The target was a DUF1499 domain-containing protein from Thermoactinomycetaceae.

Target sequence (residues written without a prefix): MSGMKRFFSGITETGEHAAETDLKTHYYRARAAEAGERLLQLPKQNPSFKLIHYDQERGEVMFEYKNALGLTHDIVVTIFSITPIRSAVDIHAAIRGRIFDFGWNRKIVRLIYAHLNQTLTTESGA

Starting antibody Fv (heavy chain H: and light chain L:, each numbered sequentially): VH: QVQLQQSGDDLVKPGASVKLSCKASGYTFTDYSIDWIKQRPGQGLEWIGRIYPRIRRTYYNEIFKGKATLTVDISSSTAYIQLSSLSSEDSAVYFCARSLKNSPAYGYWGQGTSVTVSS VL: DIQMTQSPASLSASVGETVTITCRTSGDVHGHLAWYQQKQGKSPQLLVYNANTLADGVPSRFSGSGSVTQYTLKISSLQPEDFGNYYCQHYFSRRYTFGGGTKVEIK

Backbone model:
């Protein structure tokens, strides 16, 4: 997804072929359940995140994030099992009710990945 | 038993809108997303989008943005797709589908609703 | 986005033959791939998910295999009720993509 399209859509998503490194799919040496459990701890570290739902079997974690302007973002984190000891994580962030996010969605993506990078072992894709 | 019961077939005029329904039963409606899939006569399957009823968050295939609008009514466990500004290219069968419990693969499908746009 | 190329587009086979349908992906989907059967006038039905797991109630003559970017559906001892269309689908992103389909005709 191009940066211009992302900026005007109110949506930022990660992916294997994202142009920006911080928006590429991240890989971890962890079981999918372990990655999910680390994500459940994120609201304790950053109270701007609120856990809405965790579906361990489908690998989905849903948050709301309230930015400094009081606007809400809806977030779905998807965890893919690669092997029994490796997982991939993608993030979709969208500002609620607007078509401009002013860079907040990308900041949220970076915050989520920073949390995972600090609590899990990162790996290259493959 | 998980069941997805779709509304009856429609014959509509070009330029009109239509709203199709998918009534879910046999499970907790807010625990699963509902996806919509289009199939034109003699053609393959084309993903339209997904709605998560719990948070009412929608995801669309880019080619259906502006064409399709996904909504839900949680009290009736019903998902809807509205198709606007209908043209002959919108003549198709529309399916709703739900994932398995343990995989995103579509284990449950509605019976499909045929929309025919007459000129 | 990950693109899906399904082959062959059609095939004809006799009852009792074994057929193989291939789905190639433009990027590694890590086994997050399903196969569906659609008989004429009916909804698609799940055959295989996670590349090689047979869905409940599906006859054992169906099997899935593959990894990385190449996945196959095998139908052993083809039966008259197996004619129809077959589709692969990946779910290694939140934007799902179907293969173009394979029509299986019984001679």

All structures and outcomes here were computed, and none was measured.

The first candidate made the substitutions L:D28T and L:H30M in CDR-L1 of the starting design, the initial reference. L:Asp28 had no steady target contact, while L:His30 rested against Ile82. The pair likely disfavored complex formation strongly. No reliable pose emerged, and the effects of the two changes could not be separated.

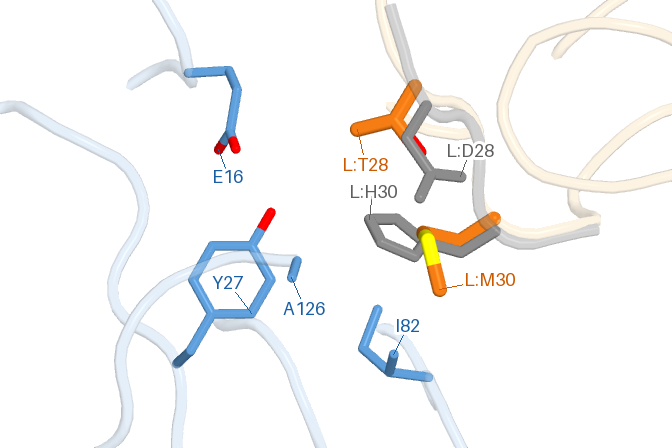
L:D28T and L:H30M overlaid on the reference pose near Tyr27 and Ile82, with old side chains gray, new ones orange and target residues blue. In every panel, a dashed line is a polar contact in that particular model; a bond that most other predictions lack is treated as absent in the text.

L:R94K changed a CDR-L3 arginine that hydrogen-bonded to Thr78 and the Val76 backbone and lay against His92. Predicted affinity fell sharply, and the antibody could not be placed with confidence. Lysine kept the charge, so arginine's broad guanidinium group, with its several hydrogen-bond donors, probably mattered.

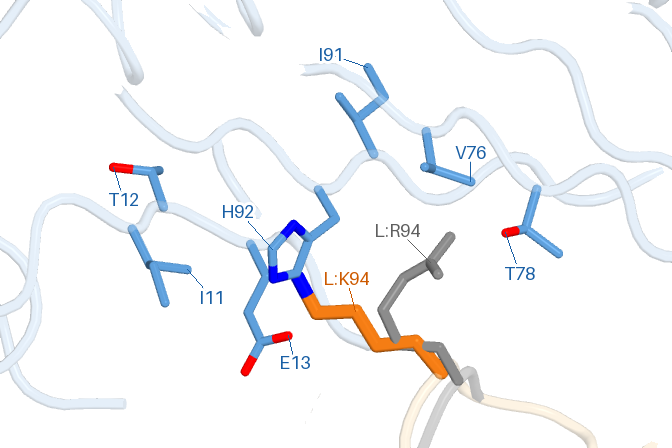
L:R94K overlaid on the reference pose near Val76, Thr78 and His92.

H:K101R and H:S103R put two arginines into CDR-H3, where H:Lys101 had leaned on Glu57 and H:Ser103 had grazed Arg58. The modelled complex appeared less stable than the reference. The pose shifted: H:Arg101 found no steady partner and H:Arg103 only brushed Glu57. H:Arg57 gained a salt bridge to Asp74, which apparently did not compensate.

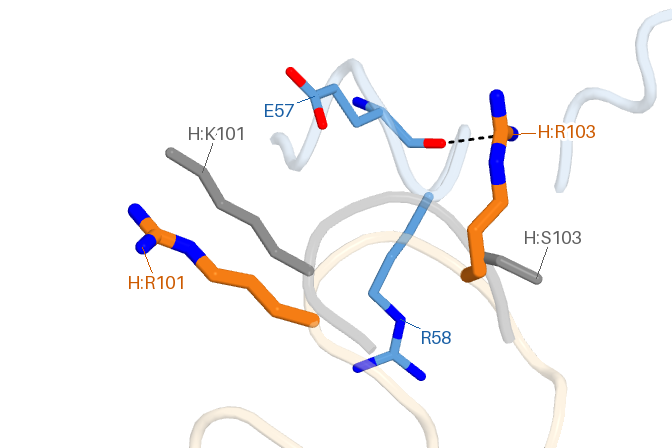
H:K101R and H:S103R beside Glu57 and Arg58.

Another candidate combined H:R57L, L:Y91F and L:F92V. H:Arg57 in CDR-H2 had contacted Asp74, L:Tyr91 had skimmed Phe80, and L:Phe92 had covered Phe80 and Ile82. The predicted interface was far worse, with no dependable pose. Shrinking L:Phe92 may have uncovered that hydrophobic patch, though the other substitutions could also have contributed.

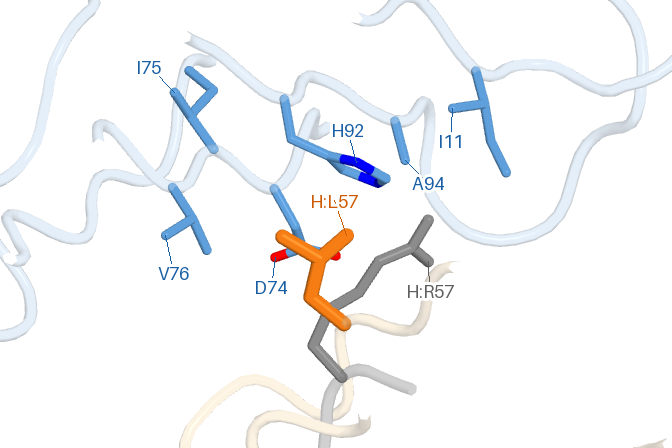
H:R57L near Asp74, Val76 and His92.

L:H30V altered only the histidine resting on Ile82. The computed verdict was much worse, and the complex had no well-defined arrangement. Since methionine had also been part of an unfavorable candidate, hydrophobicity alone seemed insufficient here, and the flat imidazole ring may have fitted better.

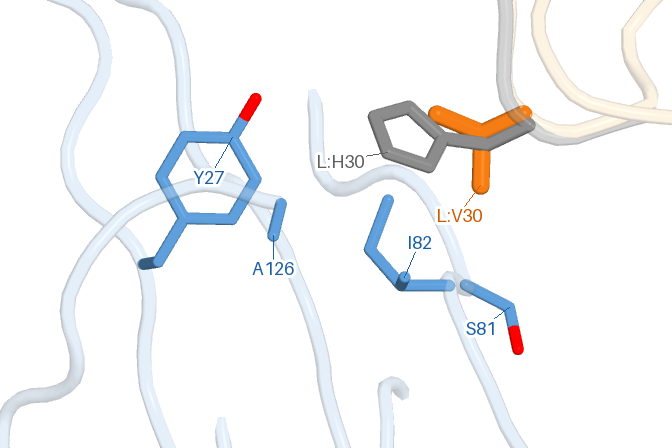
L:H30V overlaid on the reference pose near Ser81 and Ile82.

L:H32T replaced a histidine that lay on Phe80 and hydrogen-bonded to the Ser81 backbone. Binding was predicted to be far weaker than in the reference, and no trustworthy pose was found. Threonine can hydrogen-bond, but it was probably too short to take over the ring's contacts.

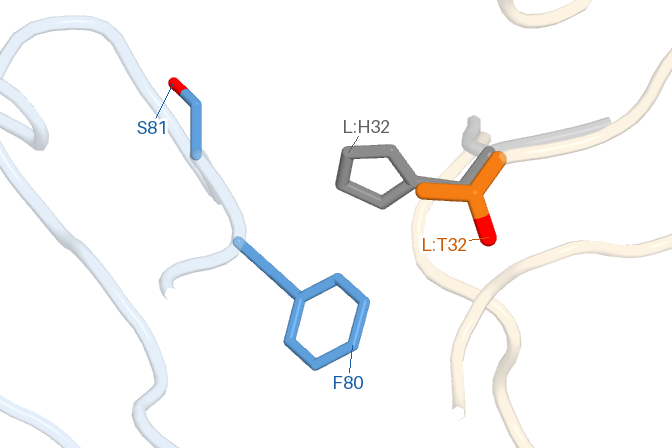
L:H32T overlaid on the reference pose near Phe80 and Ser81.

H:R54Y came with L:Y91A. H:Arg54 had stretched over Ile52 and His53, whereas L:Tyr91 had made only glancing contact with Phe80. Together they likely hindered complex formation severely, leaving the pose uncertain. A rigid ring may have fitted poorly at H:54, or alanine may have left CDR-L3 unsupported.

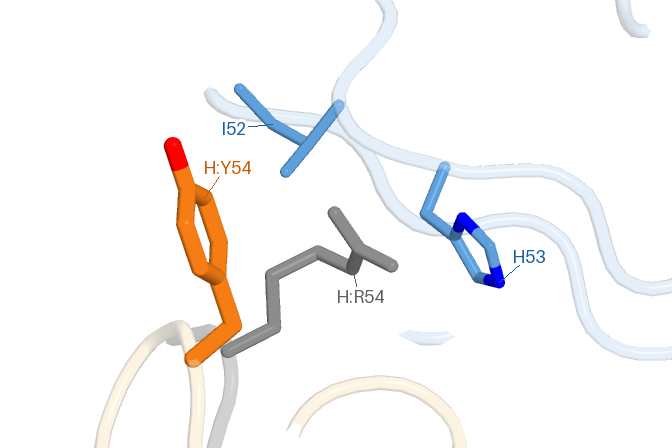
H:R54Y overlaid on the reference pose near Ile52 and His53.

H:D31G, H:Y59F and H:N102T touched all three heavy-chain CDRs. H:Asp31 had made a backbone hydrogen bond to Arg58, H:Tyr59 had sat against His92, and H:Asn102 had brushed Glu57. Predicted affinity rose greatly, and this candidate became the reference.

H:Gly31 now merely grazed His53, while H:Phe59 and H:Thr102 kept their predecessors' contacts. Elsewhere, H:Ser99 gained a hydrogen bond to Arg58, H:Arg57 reached Ala94, and L:Arg94 exchanged Thr78 and His92 for Glu13. The gain may have come from this resettling, but no single substitution could be credited.

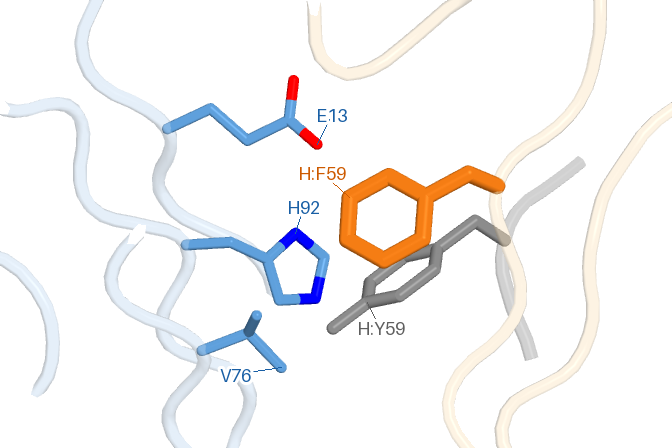
H:Y59F near Glu13, Val76 and His92.

H:I55M and H:R57K both fell in CDR-H2. H:Ile55 had packed against Met62, and H:Arg57 now spanned Asp74, Val76 and Ala94 while hydrogen-bonding to His92. The computed complex looked less stable than the reference. H:Met55 added Asp74, but H:Lys57 kept only His92. The H:Ser99 bond to Arg58 disappeared, and L:Arg94 returned to His92, losing its packing on Glu13 and a salt bridge to Asp90. Thinner coverage of the target's strands was a plausible cause.

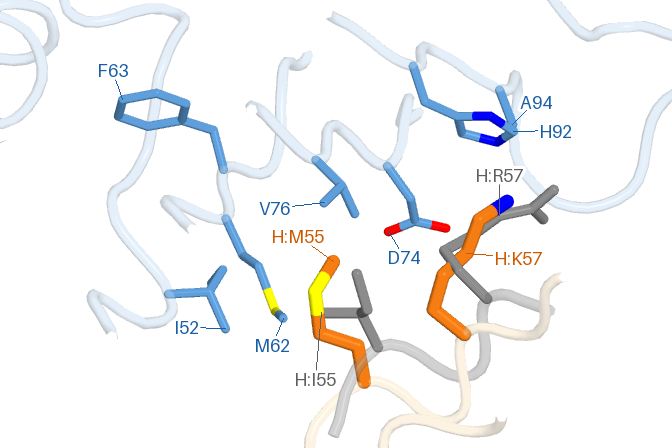
H:I55M and H:R57K near Met62, Asp74, Val76 and His92.

H:I55Y, L:Y91E and L:F92L changed the isoleucine on Met62, the tyrosine skimming Phe80 and the phenylalanine on Phe80 and Ile82. The interface was predicted to be much poorer, and no convincing pose formed. Added bulk at H:55, a charge near Phe80 and loss of the L:92 ring were all possible reasons.

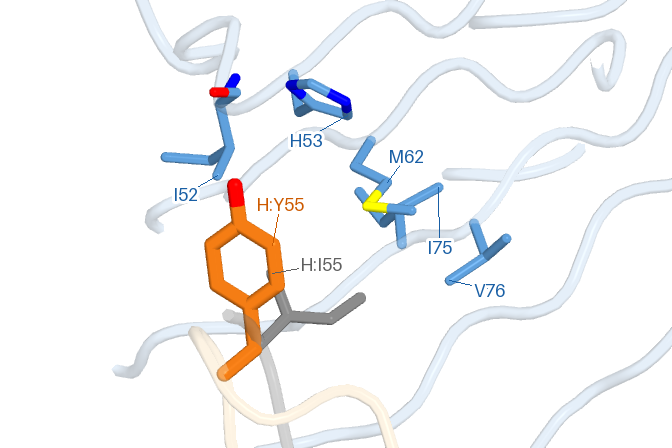
H:I55Y overlaid on the reference pose near Ile52 and Met62.

H:I55N and H:T102H replaced that same isoleucine on Met62 and a threonine just touching Glu57. The prediction came out far worse, without a settled pose. A polar amide was probably a poor partner for Met62, although the larger histidine might also have disturbed CDR-H3.

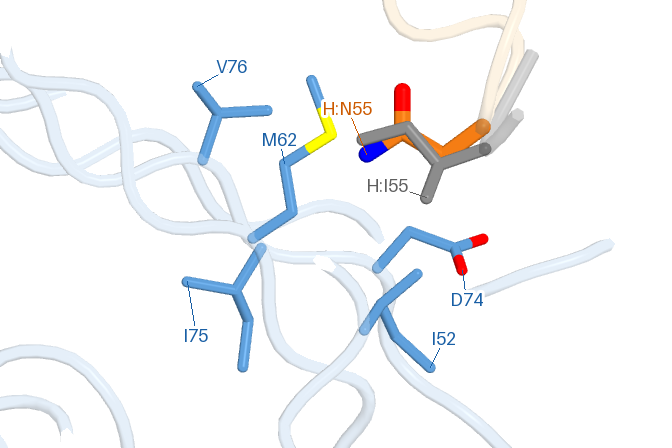
H:I55N near Ile52, Met62 and Asp74.

H:P104R exchanged a CDR-H3 proline that had only grazed Arg58. Modelled binding was stronger, and the candidate became the reference. H:Arg104 hydrogen-bonded to the backbones of Arg58, Gly59 and Ile79, lay against Arg58 and Phe80, and formed a salt bridge with Glu60. The backbones of H:Leu100 and H:Lys101 also bonded to Arg58, while H:Ser99 let go.

The gain belonged to this one substitution. Arginine's reach and multiple donors likely suited the cluster of backbone carbonyls, and removing proline may have let the loop adjust.

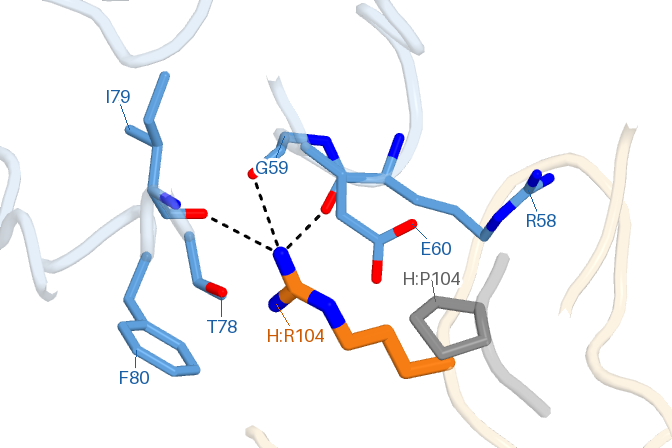
H:P104R near Arg58, Gly59, Glu60, Ile79 and Phe80.

H:R57I was paired with H:F59Y, which restored the starting tyrosine. H:Arg57 had contacted Asp74, Val76, His92 and Ala94, and H:Phe59 had rested on His92. The pair likely favored complex formation, and it was carried into the reference. H:Ile57 packed against Asp74, Val76 and His92, and H:Tyr59 stayed on His92. H:Ser99 regained Arg58, while H:Arg104 lost its Glu60 salt bridge.

A compact, branched side chain may have suited the surface around Val76. Leucine at H:57 had fared badly, but alongside two light-chain changes, so neither candidate isolated this position.

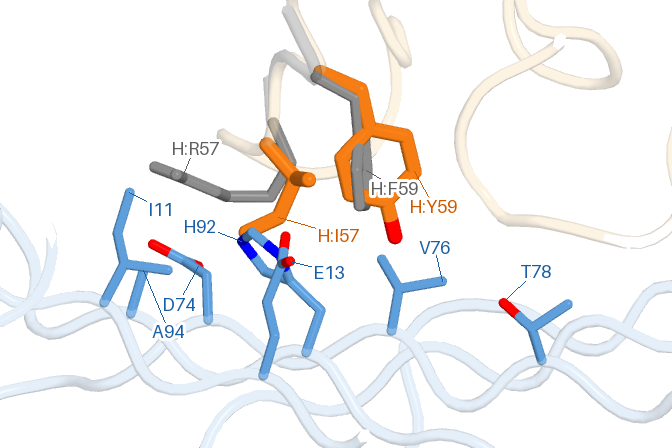
H:R57I and H:F59Y near Asp74, Val76 and His92.

H:Y32F and H:Y59W changed the tyrosines lying on Arg58 and His92, respectively. Predicted affinity dropped steeply. H:Phe32 stayed on Arg58, and H:Trp59 added contact with Val76 and a hydrogen bond to His92. H:Arg104 recovered its Glu60 salt bridge, and H:Ser99 lost Arg58. These contacts did not explain so large a decline.

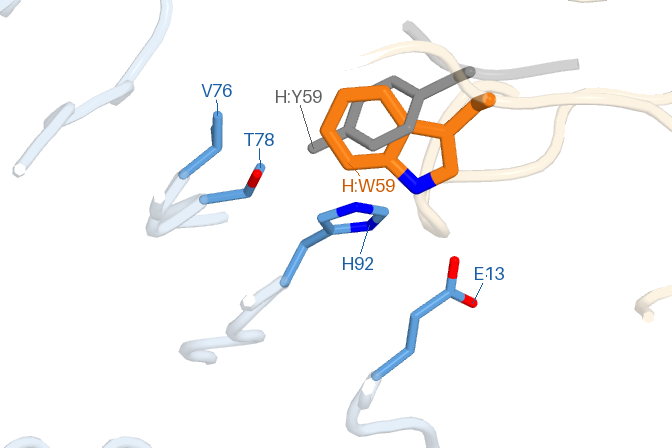
H:Y59W near Val76, Thr78 and His92.

H:Y32E, H:S103E and L:F92V replaced the tyrosine on Arg58, the serine grazing Arg58 and the phenylalanine on Phe80 and Ile82. The modelled complex appeared far less stable than the reference. H:Glu32 formed a salt bridge with Arg58, but H:Glu103 only brushed it, and L:Val92 scarcely reached Phe80.

Arg58 lost its backbone bond from H:Gly31 and its packing with H:Arg104, and came near the like-charged H:Arg98. L:Arg94 gained contacts with Asp90 and Ile91 but lost its Glu13 salt bridge. The new charge pair probably could not offset the disruption around Arg58 and the exposed hydrophobic patch.

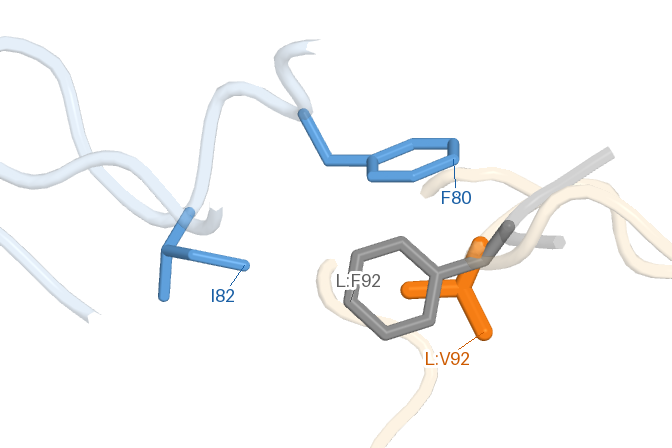
L:F92V beside Phe80 and Ile82.

The best design overall was the reference established by H:R57I and H:F59Y. It differed from the start by H:D31G, H:R57I, H:N102T and H:P104R, and was predicted to bind far better, with a confidently modelled interface.

Its sequence: VH: QVQLQQSGDDLVKPGASVKLSCKASGYTFTGYSIDWIKQRPGQGLEWIGRIYPRIRITYYNEIFKGKATLTVDISSSTAYIQLSSLSSEDSAVYFCARSLKTSRAYGYWGQGTSVTVSS VL: DIQMTQSPASLSASVGETVTITCRTSGDVHGHLAWYQQKQGKSPQLLVYNANTLADGVPSRFSGSGSVTQYTLKISSLQPEDFGNYYCQHYFSRRYTFGGGTKVEIK

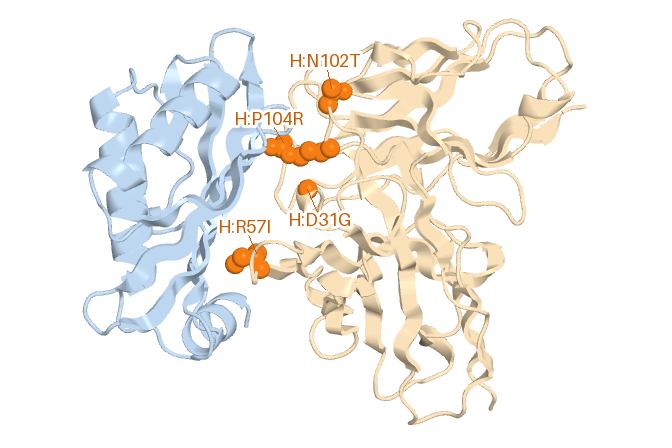
The whole final complex, with the target pale blue, the binder pale orange and side chains that differ from the start as orange spheres.

The predictions favored a binder that surrounded the target's Arg58 loop. H:Tyr32 packed against it, H:Ser99 and the backbones of H:Gly31, H:Leu100 and H:Lys101 supplied hydrogen bonds, and a long, donor-rich arginine at H:104 reached the target backbone. Along the strands, they favored H:Arg54 at Ile52 and His53, H:Tyr52 at Glu60 and Met62, isoleucines at H:55 and H:57 over Met62, Asp74 and Val76, and tyrosine or phenylalanine at H:59 against His92.

On the light chain, they favored keeping the rings of L:His30, L:His32 and L:Phe92 along Phe80, Ser81 and Ile82, with L:Arg94 and L:Arg95 pairing with Glu13, and L:Arg94 also with Asp90. The clearest things to avoid, each tested alone, were valine at L:30, threonine at L:32 and lysine at L:94. Replacing H:Tyr32, H:Ile55, L:Tyr91 or L:Phe92 was also disfavored, though only in combinations, and an added salt bridge was no guarantee of better predicted binding.